Mutating a nanobody against the UPF0125 protein DCE12_05220

The target was DCE12_05220, a UPF0125 family protein from Pseudomonadota, and the sequence used may cover just one domain of it. Its binding site centered on a strand and a neighboring helical stretch, where glutamates lay among nonpolar side chains.

Target sequence: MAQRRCTENASLLNVTVVYALPQELFQEALELCPGSRVRDALAQSGVLEAFPEIDVESVPLGIFSRRVELDTPLTEGDRVEIYRPLKLSPTDARRLRAERRRVSRPKA

Starting nanobody (VHH) sequence: QVQLVESGGGLVQAGGSLRLSCAASGSIANARMMGWYRQAPGKQRELVAAIFSSGFIRYADSVKGRFTLSRDNAKNTVYLQMNSLKPEDTAVYYCNVRDSDEYWGQGTQVTVSS

The two are predicted to dock like this:
């Protein structure tokens, strides 16, 4: 009972995946099925193949300055940002943990 | 459907060169990624070089400075120039094209003898 809408001609999501490097920028535009998640954008962009050093399970991710997770649903025009995973400052580590706590908590 | 045919593999001495070609049987004008992977016996398939629709080109660290990826849009063909070959470059090399679907060639063997 999978709800797949990729066979329809309408309603594809236009999404961008961005990974900023010191000397260059990986930036790829994609058309994804409705219901796609951040993990689908990462997988389809080829960024994980291009940069195998990215640990997809732990790398910090964002959309329009908002921290997101792999299961975050995508919407039209989303720009998925991969932050470099080298070394987190104590401030950045606190911020990421707080954002993950908010995302992972059920809202009543 | 797109078929990919690799050619140019073979046996070469260490320090030598080979040029791989990947010809597509149909249009790949909308490809998001085109490039080469390789797989040695008992190892996982790994990216060697890829060009993305933006024009970004990525090389595996192990081949940077020795391998050059290029394409000829008129012929729907992507090339991998492999210089300064080493025994550890021995593998089956696969052409890969990705758009809304993913296509693989059947592979071409490259063997580098010491």
């Amino acid at each position: 009972m999978a709800q797949r809408r990729c066979t329809e001609n309408a309603s594809l999501l236009n999404v961008t995946v961005v990974y900023a490097l010191p000397q260059e920028l990986f930036q790829e535009a994609l058309e994804l099925c409705p219901g796609s998640r951040v993990r689908d954008a990462l997988a389809q962009s080829g960024v994980l193949e291009a940069f195998p050093e990215i640990d997809v399970e732990s790398v910090p991710l964002g959309i329009f300055s908002r921290r997101v997770e792999l299961d975050t649903p995508l919407t039209e025009g989303d720009r998925v940002e991969i932050y470099r995973p080298l070394k987190l400052s104590p401030t950045d580590a606190r911020r990421l943990r707080a954002e993950r706590r908010r995302v992972s908590r059920p809202k009543a | 459907q797109v078929q990919l045919v690799e050619s140019g593999g073979g046996l070469v001495q260490a320090g030598g060169s080979l040029r791989l070609s990947c010809a597509a049987s149909g249009s790949i004008a909308n490809a998001r990624m085109m490039g080469w992977y390789r797989q040695a016996p008992g190892k996982q398939r790994e990216l060697v070089a890829a060009i993305f629709s933006s024009g970004f080109i990525r090389y595996a660290d192990s081949v940077k400075g020795r391998f050059t990826l290029s394409r000829d849009n008129a012929k729907n063909t992507v090339y991998l120039q492999m210089n300064s070959l080493k025994p550890e470059d021995t593998a089956v090399y696969y052409c890969n094209v990705r758009d809304s679907d993913e296509y693989w060639g059947q592979g071409t063997q490259v063997t580098v003898s010491s």

All structures and binding outcomes here were computed, and none was measured. Residues are numbered sequentially along each chain, not by an antibody scheme.

The starting nanobody used all three binding loops. In CDR1, Arg32 met the target's strand. In CDR2, Phe52 and Phe56 lay against target Phe26, Ser53 and Ser54 hydrogen-bonded to target Glu28, and Arg58 paired with target Glu53. In CDR3, Arg98 reached the helical stretch. Each step mutated the parent sequence, meaning the best design up to that point.

Step 1, Arg32→Trp + Arg98→Tyr, gave a far poorer predicted binder. Arg32 had rested on target Leu30 and hydrogen-bonded to the backbone of Glu31, while Arg98 had bonded to the backbone of target Ala43 and formed a salt bridge with Glu49. With bulky, neutral rings in both places, the nanobody could not be placed reliably. Losing the salt bridge may have mattered, but the two mutations could not be judged separately.

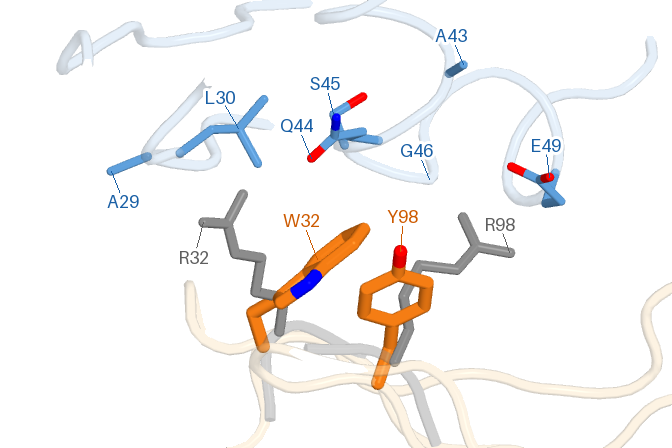
Arg32→Trp + Arg98→Tyr laid onto the parent's pose, with old side chains in gray, new ones in orange, and target residues including Leu30, Ala43 and Glu49 in blue. In every panel, a dashed line is a polar contact in that particular model; the description keeps to bonds found in a majority of the models.

In step 2, Phe52→His made the design a much poorer predicted binder. The phenyl ring had spanned both parts of the site, touching target Phe26 and Glu28 on the strand and Gly46 and Ala50 across from them. The variant had no dependable binding position. Histidine is smaller and more polar, so it probably covered this patch less well.

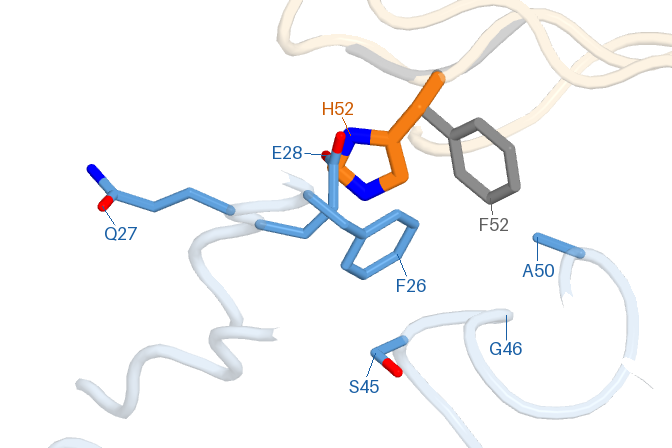
Phe52→His laid onto the parent's pose, beside target Phe26, Glu28, Gly46 and Ala50.

Arg32→Lys + Phe56→Asn, in step 3, was also a far poorer predicted binder. Lysine kept the charge at position 32 but not the flat, hydrogen-bonding tip of arginine. Asparagine removed a ring that had leaned on target Leu21, Glu24, Phe26 and Phe51. The modelled complex was too uncertain to show which change did the damage.

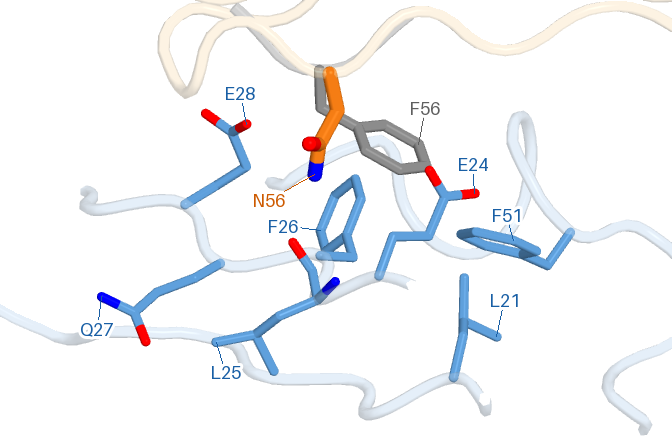
Phe56→Asn overlaid on the parent's pose, near target Leu21, Glu24, Phe26 and Phe51.

Step 4 introduced Phe56→Pro alone, and the result was a much poorer predicted binder. The same ring was removed, and no convincing complex emerged. Proline also restricts the backbone and lacks an amide hydrogen, so it may have distorted CDR2 in addition to giving up that packing.

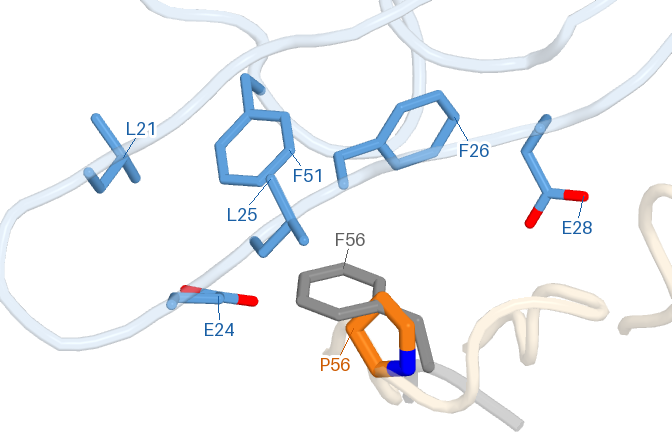
Phe56→Pro with target Leu21, Glu24, Phe26 and Phe51.

With Arg32→Asn in step 5, the nanobody became a better predicted binder. Asn32 stayed against target Leu30 and exchanged the bond to the Glu31 backbone for hydrogen bonds to the Ala29 backbone and to Gln44. The backbone of binder Ser53 also gained a bond to target Glu28. A short amide can both donate and accept hydrogen bonds, which plausibly suited the space between strand and helix. This variant became the parent sequence.

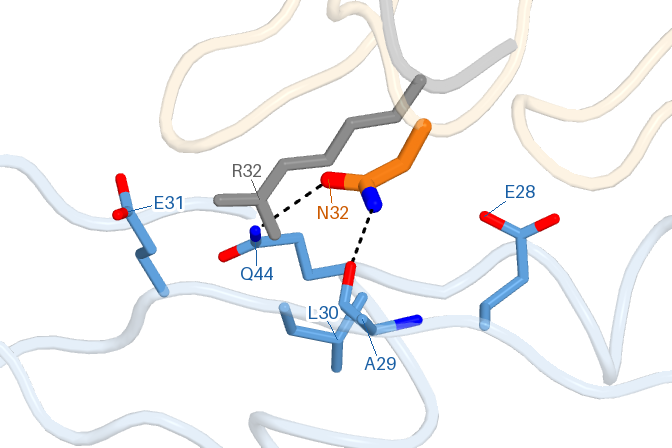
Arg32→Asn among target Ala29, Leu30, Glu31 and Gln44.

Step 6, Arg98→Glu, produced a far poorer predicted binder. Arginine had bonded to the target's Ala43 backbone, lain along Gln44 and paired with Glu49. The variant could not be positioned with confidence, and a likely reason was that it brought one negative charge up against another.

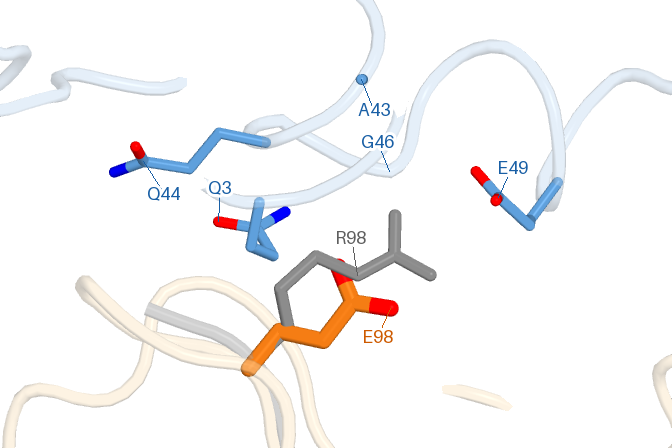
Arg98→Glu laid onto the parent's pose, near target Ala43, Gln44 and Glu49.

Ser100→Tyr, in step 7, was about as good a predicted binder as the parent sequence. Serine had only grazed target Arg4, Glu31 and Gln44, whereas tyrosine settled against Arg4, Arg5, Cys6, Leu12 and Cys33. The contacts did not explain why this extra packing brought no gain, and serine stayed.

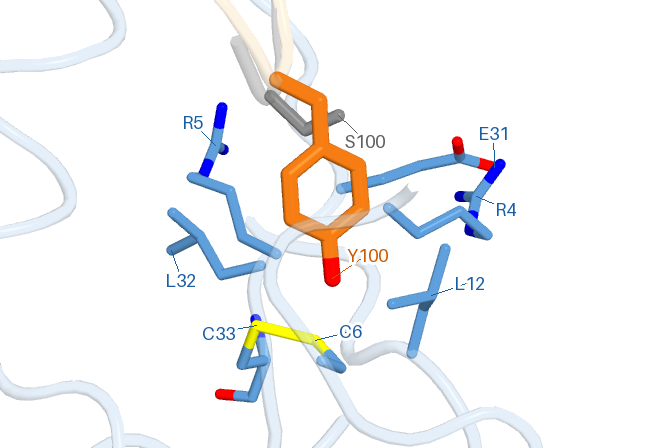
Ser100→Tyr with target Arg4, Arg5, Cys6, Leu12 and Cys33.

Step 8 tested Phe52→Lys and returned a much poorer predicted binder. A flexible, charged chain replaced the ring between target Phe26 and Ala50, leaving no trustworthy arrangement of the two proteins. Although target Glu28 was nearby, the spot seemed to need a broad nonpolar surface more than an opposite charge.

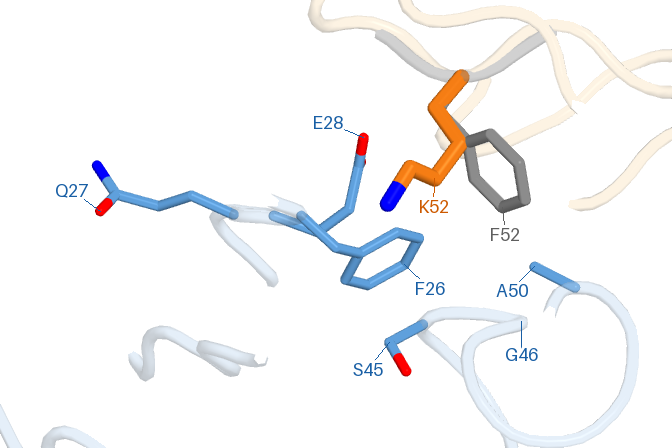
Phe52→Lys overlaid on the parent's pose, with target Phe26, Glu28, Gly46 and Ala50.

In step 9, Phe56→His + Ser100→Asn yielded a poorer predicted binder. Phe56 had touched target Glu24, Phe26 and Phe51, but histidine made no lasting contact, and binder Arg58 lost its hydrogen bond to the backbone of target Ala50. Asn100, like serine, only brushed the surface. The visible losses pointed toward CDR2, though neither mutation was tested alone.

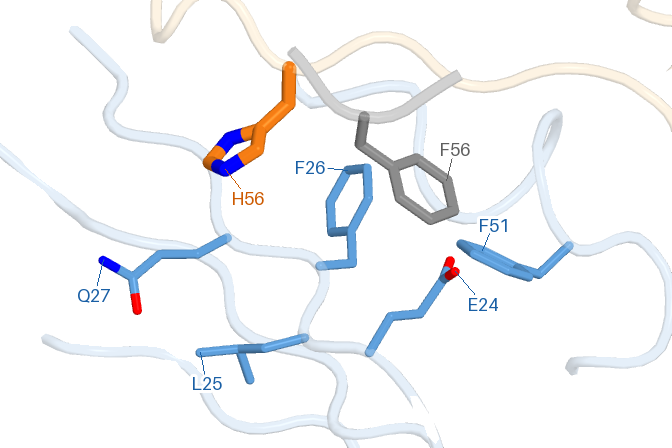
Phe56→His near target Glu24, Phe26 and Phe51.

Arg98→Phe made step 10 a far poorer predicted binder. A phenyl side chain could supply neither the hydrogen bond to target Ala43 nor the charge that had matched Glu49. That loss may be why the nanobody found no reliable position.

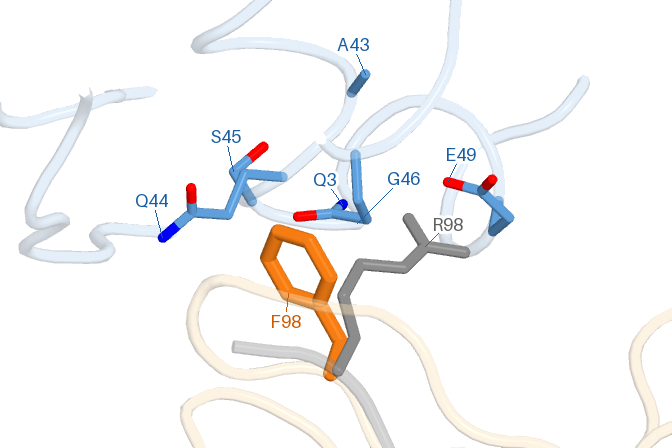
Arg98→Phe laid onto the parent's pose, beside target Ala43, Gln44, Ser45 and Glu49.

Step 11, Glu102→Ser, was neither a clearly better nor a clearly poorer predicted binder. This CDR3 position made no consistent contact with the target before or after, which fit its apparent indifference to losing a charge. The mutation was not kept.

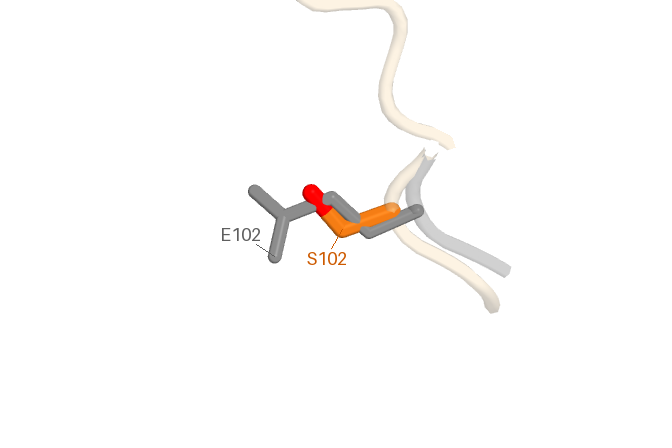
Glu102→Ser with the old binder laid onto the new pose and no target residue close enough to draw.

Arg98→His, in step 12, gave a predicted binder roughly level with the parent sequence. Histidine gave up the salt bridge but preserved the hydrogen bond to the target's Ala43 backbone, and it sat against Gly46 and Glu49. Binder Tyr37 gained a bond to the backbone of target Glu49, and binder Asn32 gained packing against target Gln44 and Ser45. In exchange, Asn32 lost its bond to target Ala29, and binder Ser53 lost its backbone bond to target Glu28. The salt bridge therefore looked replaceable when the Ala43 bond survived and other contacts adjusted. The parent sequence retained arginine.

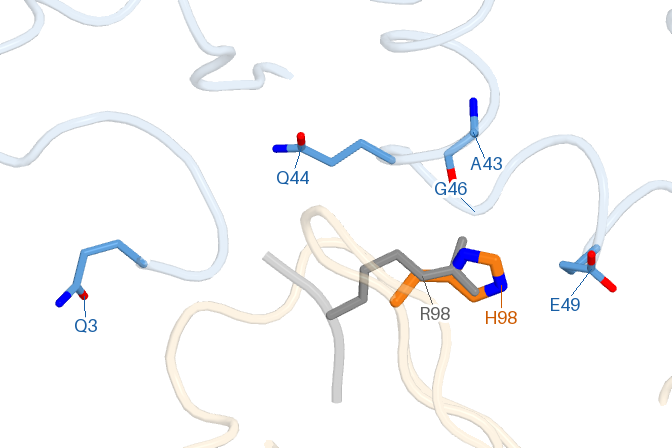
Arg98→His with target Ala43, Gln44, Gly46 and Glu49.

Step 13 combined Phe56→Lys + Asp101→Ser and gave a better predicted binder. Lys56 abandoned the ring's packing and only skimmed target Leu25 and Glu28. Asp101 had scarcely reached target Arg4, whereas Ser101 hydrogen-bonded to that residue's backbone and used its own backbone to bond to target Gln44.

The nanobody also shifted on the target. Its Asn32 switched from the backbone of target Ala29 to that of Glu31, its Ser53 took over the Ala29 backbone, and its Arg58 formed a salt bridge with target Glu24. These polar contacts may have outweighed the lost ring, but neither mutation could be credited alone. Both entered the parent sequence.

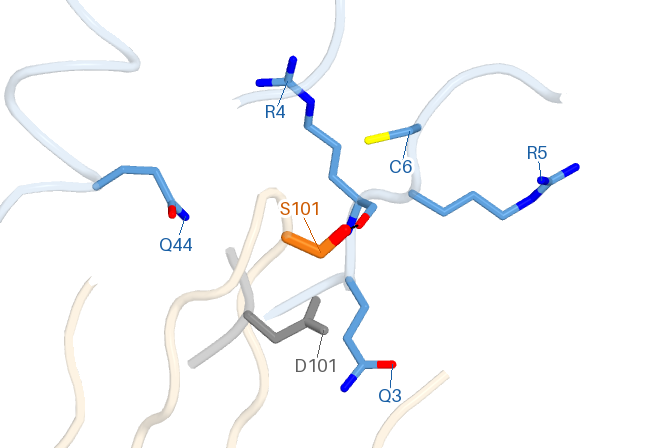
Asp101→Ser beside target Gln3, Arg4, Arg5, Cys6 and Gln44.

Step 14 repeated Arg98→Phe on the new parent sequence, and again it was a far poorer predicted binder. Arginine had kept its links to target Ala43, Gln44 and Glu49 through the shift, and with phenylalanine the complex became uncertain. The position still appeared to need a suitably placed hydrogen-bond donor.

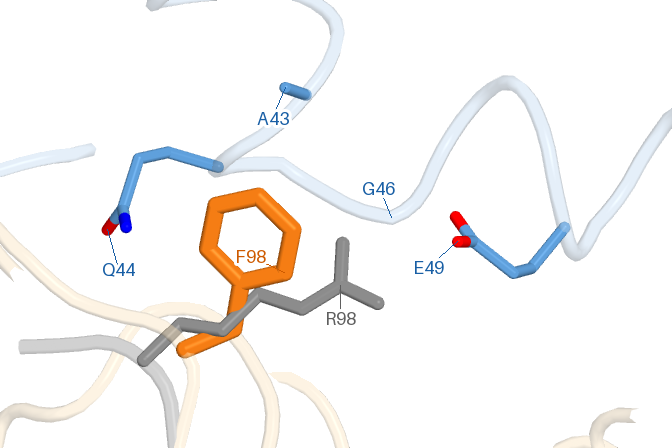
Arg98→Phe overlaid on the parent's pose, near target Ala43, Gln44, Gly46 and Glu49.

Phe52→Val + Tyr103→His, in step 15, left a much poorer predicted binder. Phe52 had still bridged target Phe26, Glu28, Gly46 and Ala50, while Tyr103 had touched target Gln3. No credible placement was found for the variant. Valine may have been too short to fill the ring's space, in line with the other results at position 52, although His103 could have contributed.

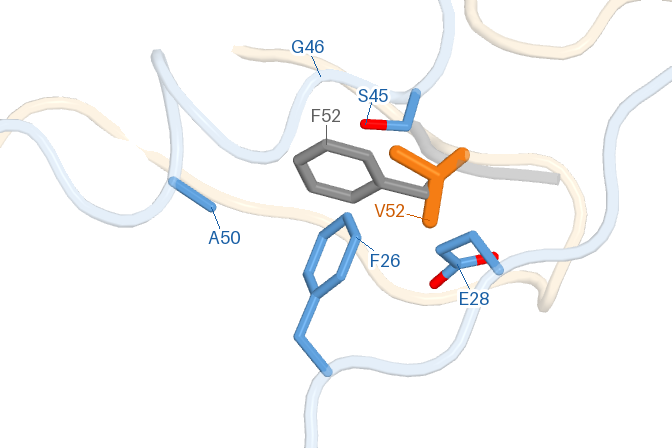
Phe52→Val laid onto the parent's pose, among target Phe26, Glu28, Gly46 and Ala50.

In step 16, Arg58→His made a better predicted binder. Arginine had formed a salt bridge with target Glu24 and lain against Ala50 and Phe51, and histidine kept only the Ala50 contact. Elsewhere, binder Asn32, Asp99 and Ser100 gained packing against target Gln44, Arg5 and Cys33, respectively. The shorter side chain may have let the other loops sit closer. His58 joined the parent sequence.

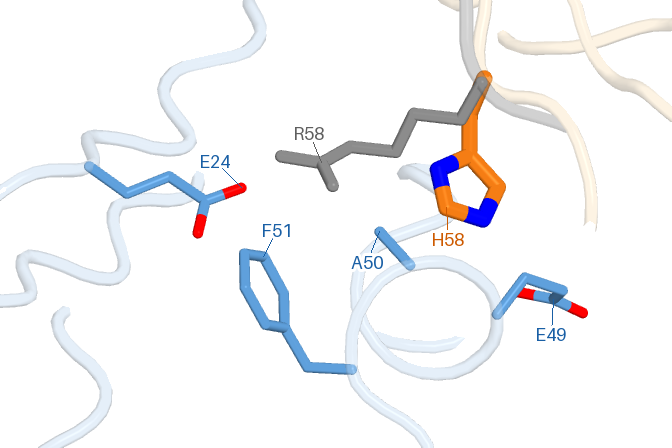
Arg58→His with target Glu24, Glu49, Ala50 and Phe51.

Step 17, Met33→Asn, resulted in a poorer predicted binder. This CDR1 methionine had rested on target Gly46 and Glu49, while asparagine hydrogen-bonded to the backbones of target Gln44 and Ser45. Binder Leu47 and His58 gained contacts with target Ala50. However, the binder's Phe52 lost its packing on Ala50, its Asn32 lost packing on Gln44, and its Tyr37 lost a bond to Glu49. The new hydrogen bonds apparently did not make up for the disturbed fit, and methionine stayed.

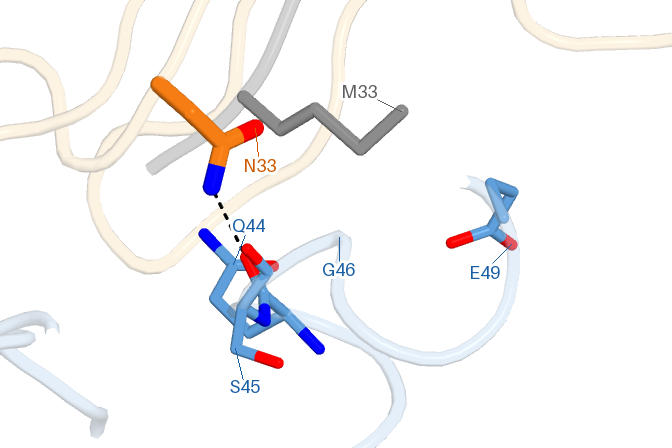
Met33→Asn beside target Gln44, Ser45, Gly46 and Glu49.

The best design overall came from step 16 and carried Arg32→Asn + Phe56→Lys + Arg58→His + Asp101→Ser. It was a far better predicted binder than the start, with a confidently modelled interface.

Final sequence: QVQLVESGGGLVQAGGSLRLSCAASGSIANANMMGWYRQAPGKQRELVAAIFSSGKIHYADSVKGRFTLSRDNAKNTVYLQMNSLKPEDTAVYYCNVRDSSEYWGQGTQVTVSS

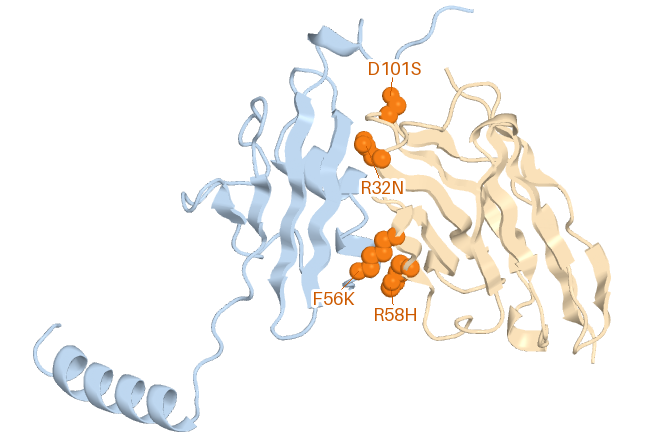
The whole final complex, with the target in pale blue, the binder in pale orange, and side chains that differ from the start as orange spheres.

For this target, the predictions favored a nonpolar center surrounded by hydrogen bonds. At the center, binder position 52 called for a phenyl ring between target Phe26 and Ala50, and position 33 did better with methionine than with a short amide. Position 98 needed a donor able to reach the backbone of target Ala43, either arginine, which also paired with Glu49, or histidine.

Around that center, small polar residues were favored. Binder Asn32 linked the target's strand to Gln44, binder Ser53 and Ser54 held target Glu28, and the backbone of binder Asp99, Ser100 and Ser101 also bonded to Gln44. Asp99 paired with target Arg5, while framework Tyr37 and Leu47 met target Glu49. Histidine was preferred to arginine at position 58, and the ring at 56 was dispensable when Lys56 came with Ser101.

The predictions argued against smaller or charged residues at binder position 52, glutamate or phenylalanine at 98, proline at 56 and asparagine at 33. They gave no reward for added bulk at 100 or for removing the charge at 102.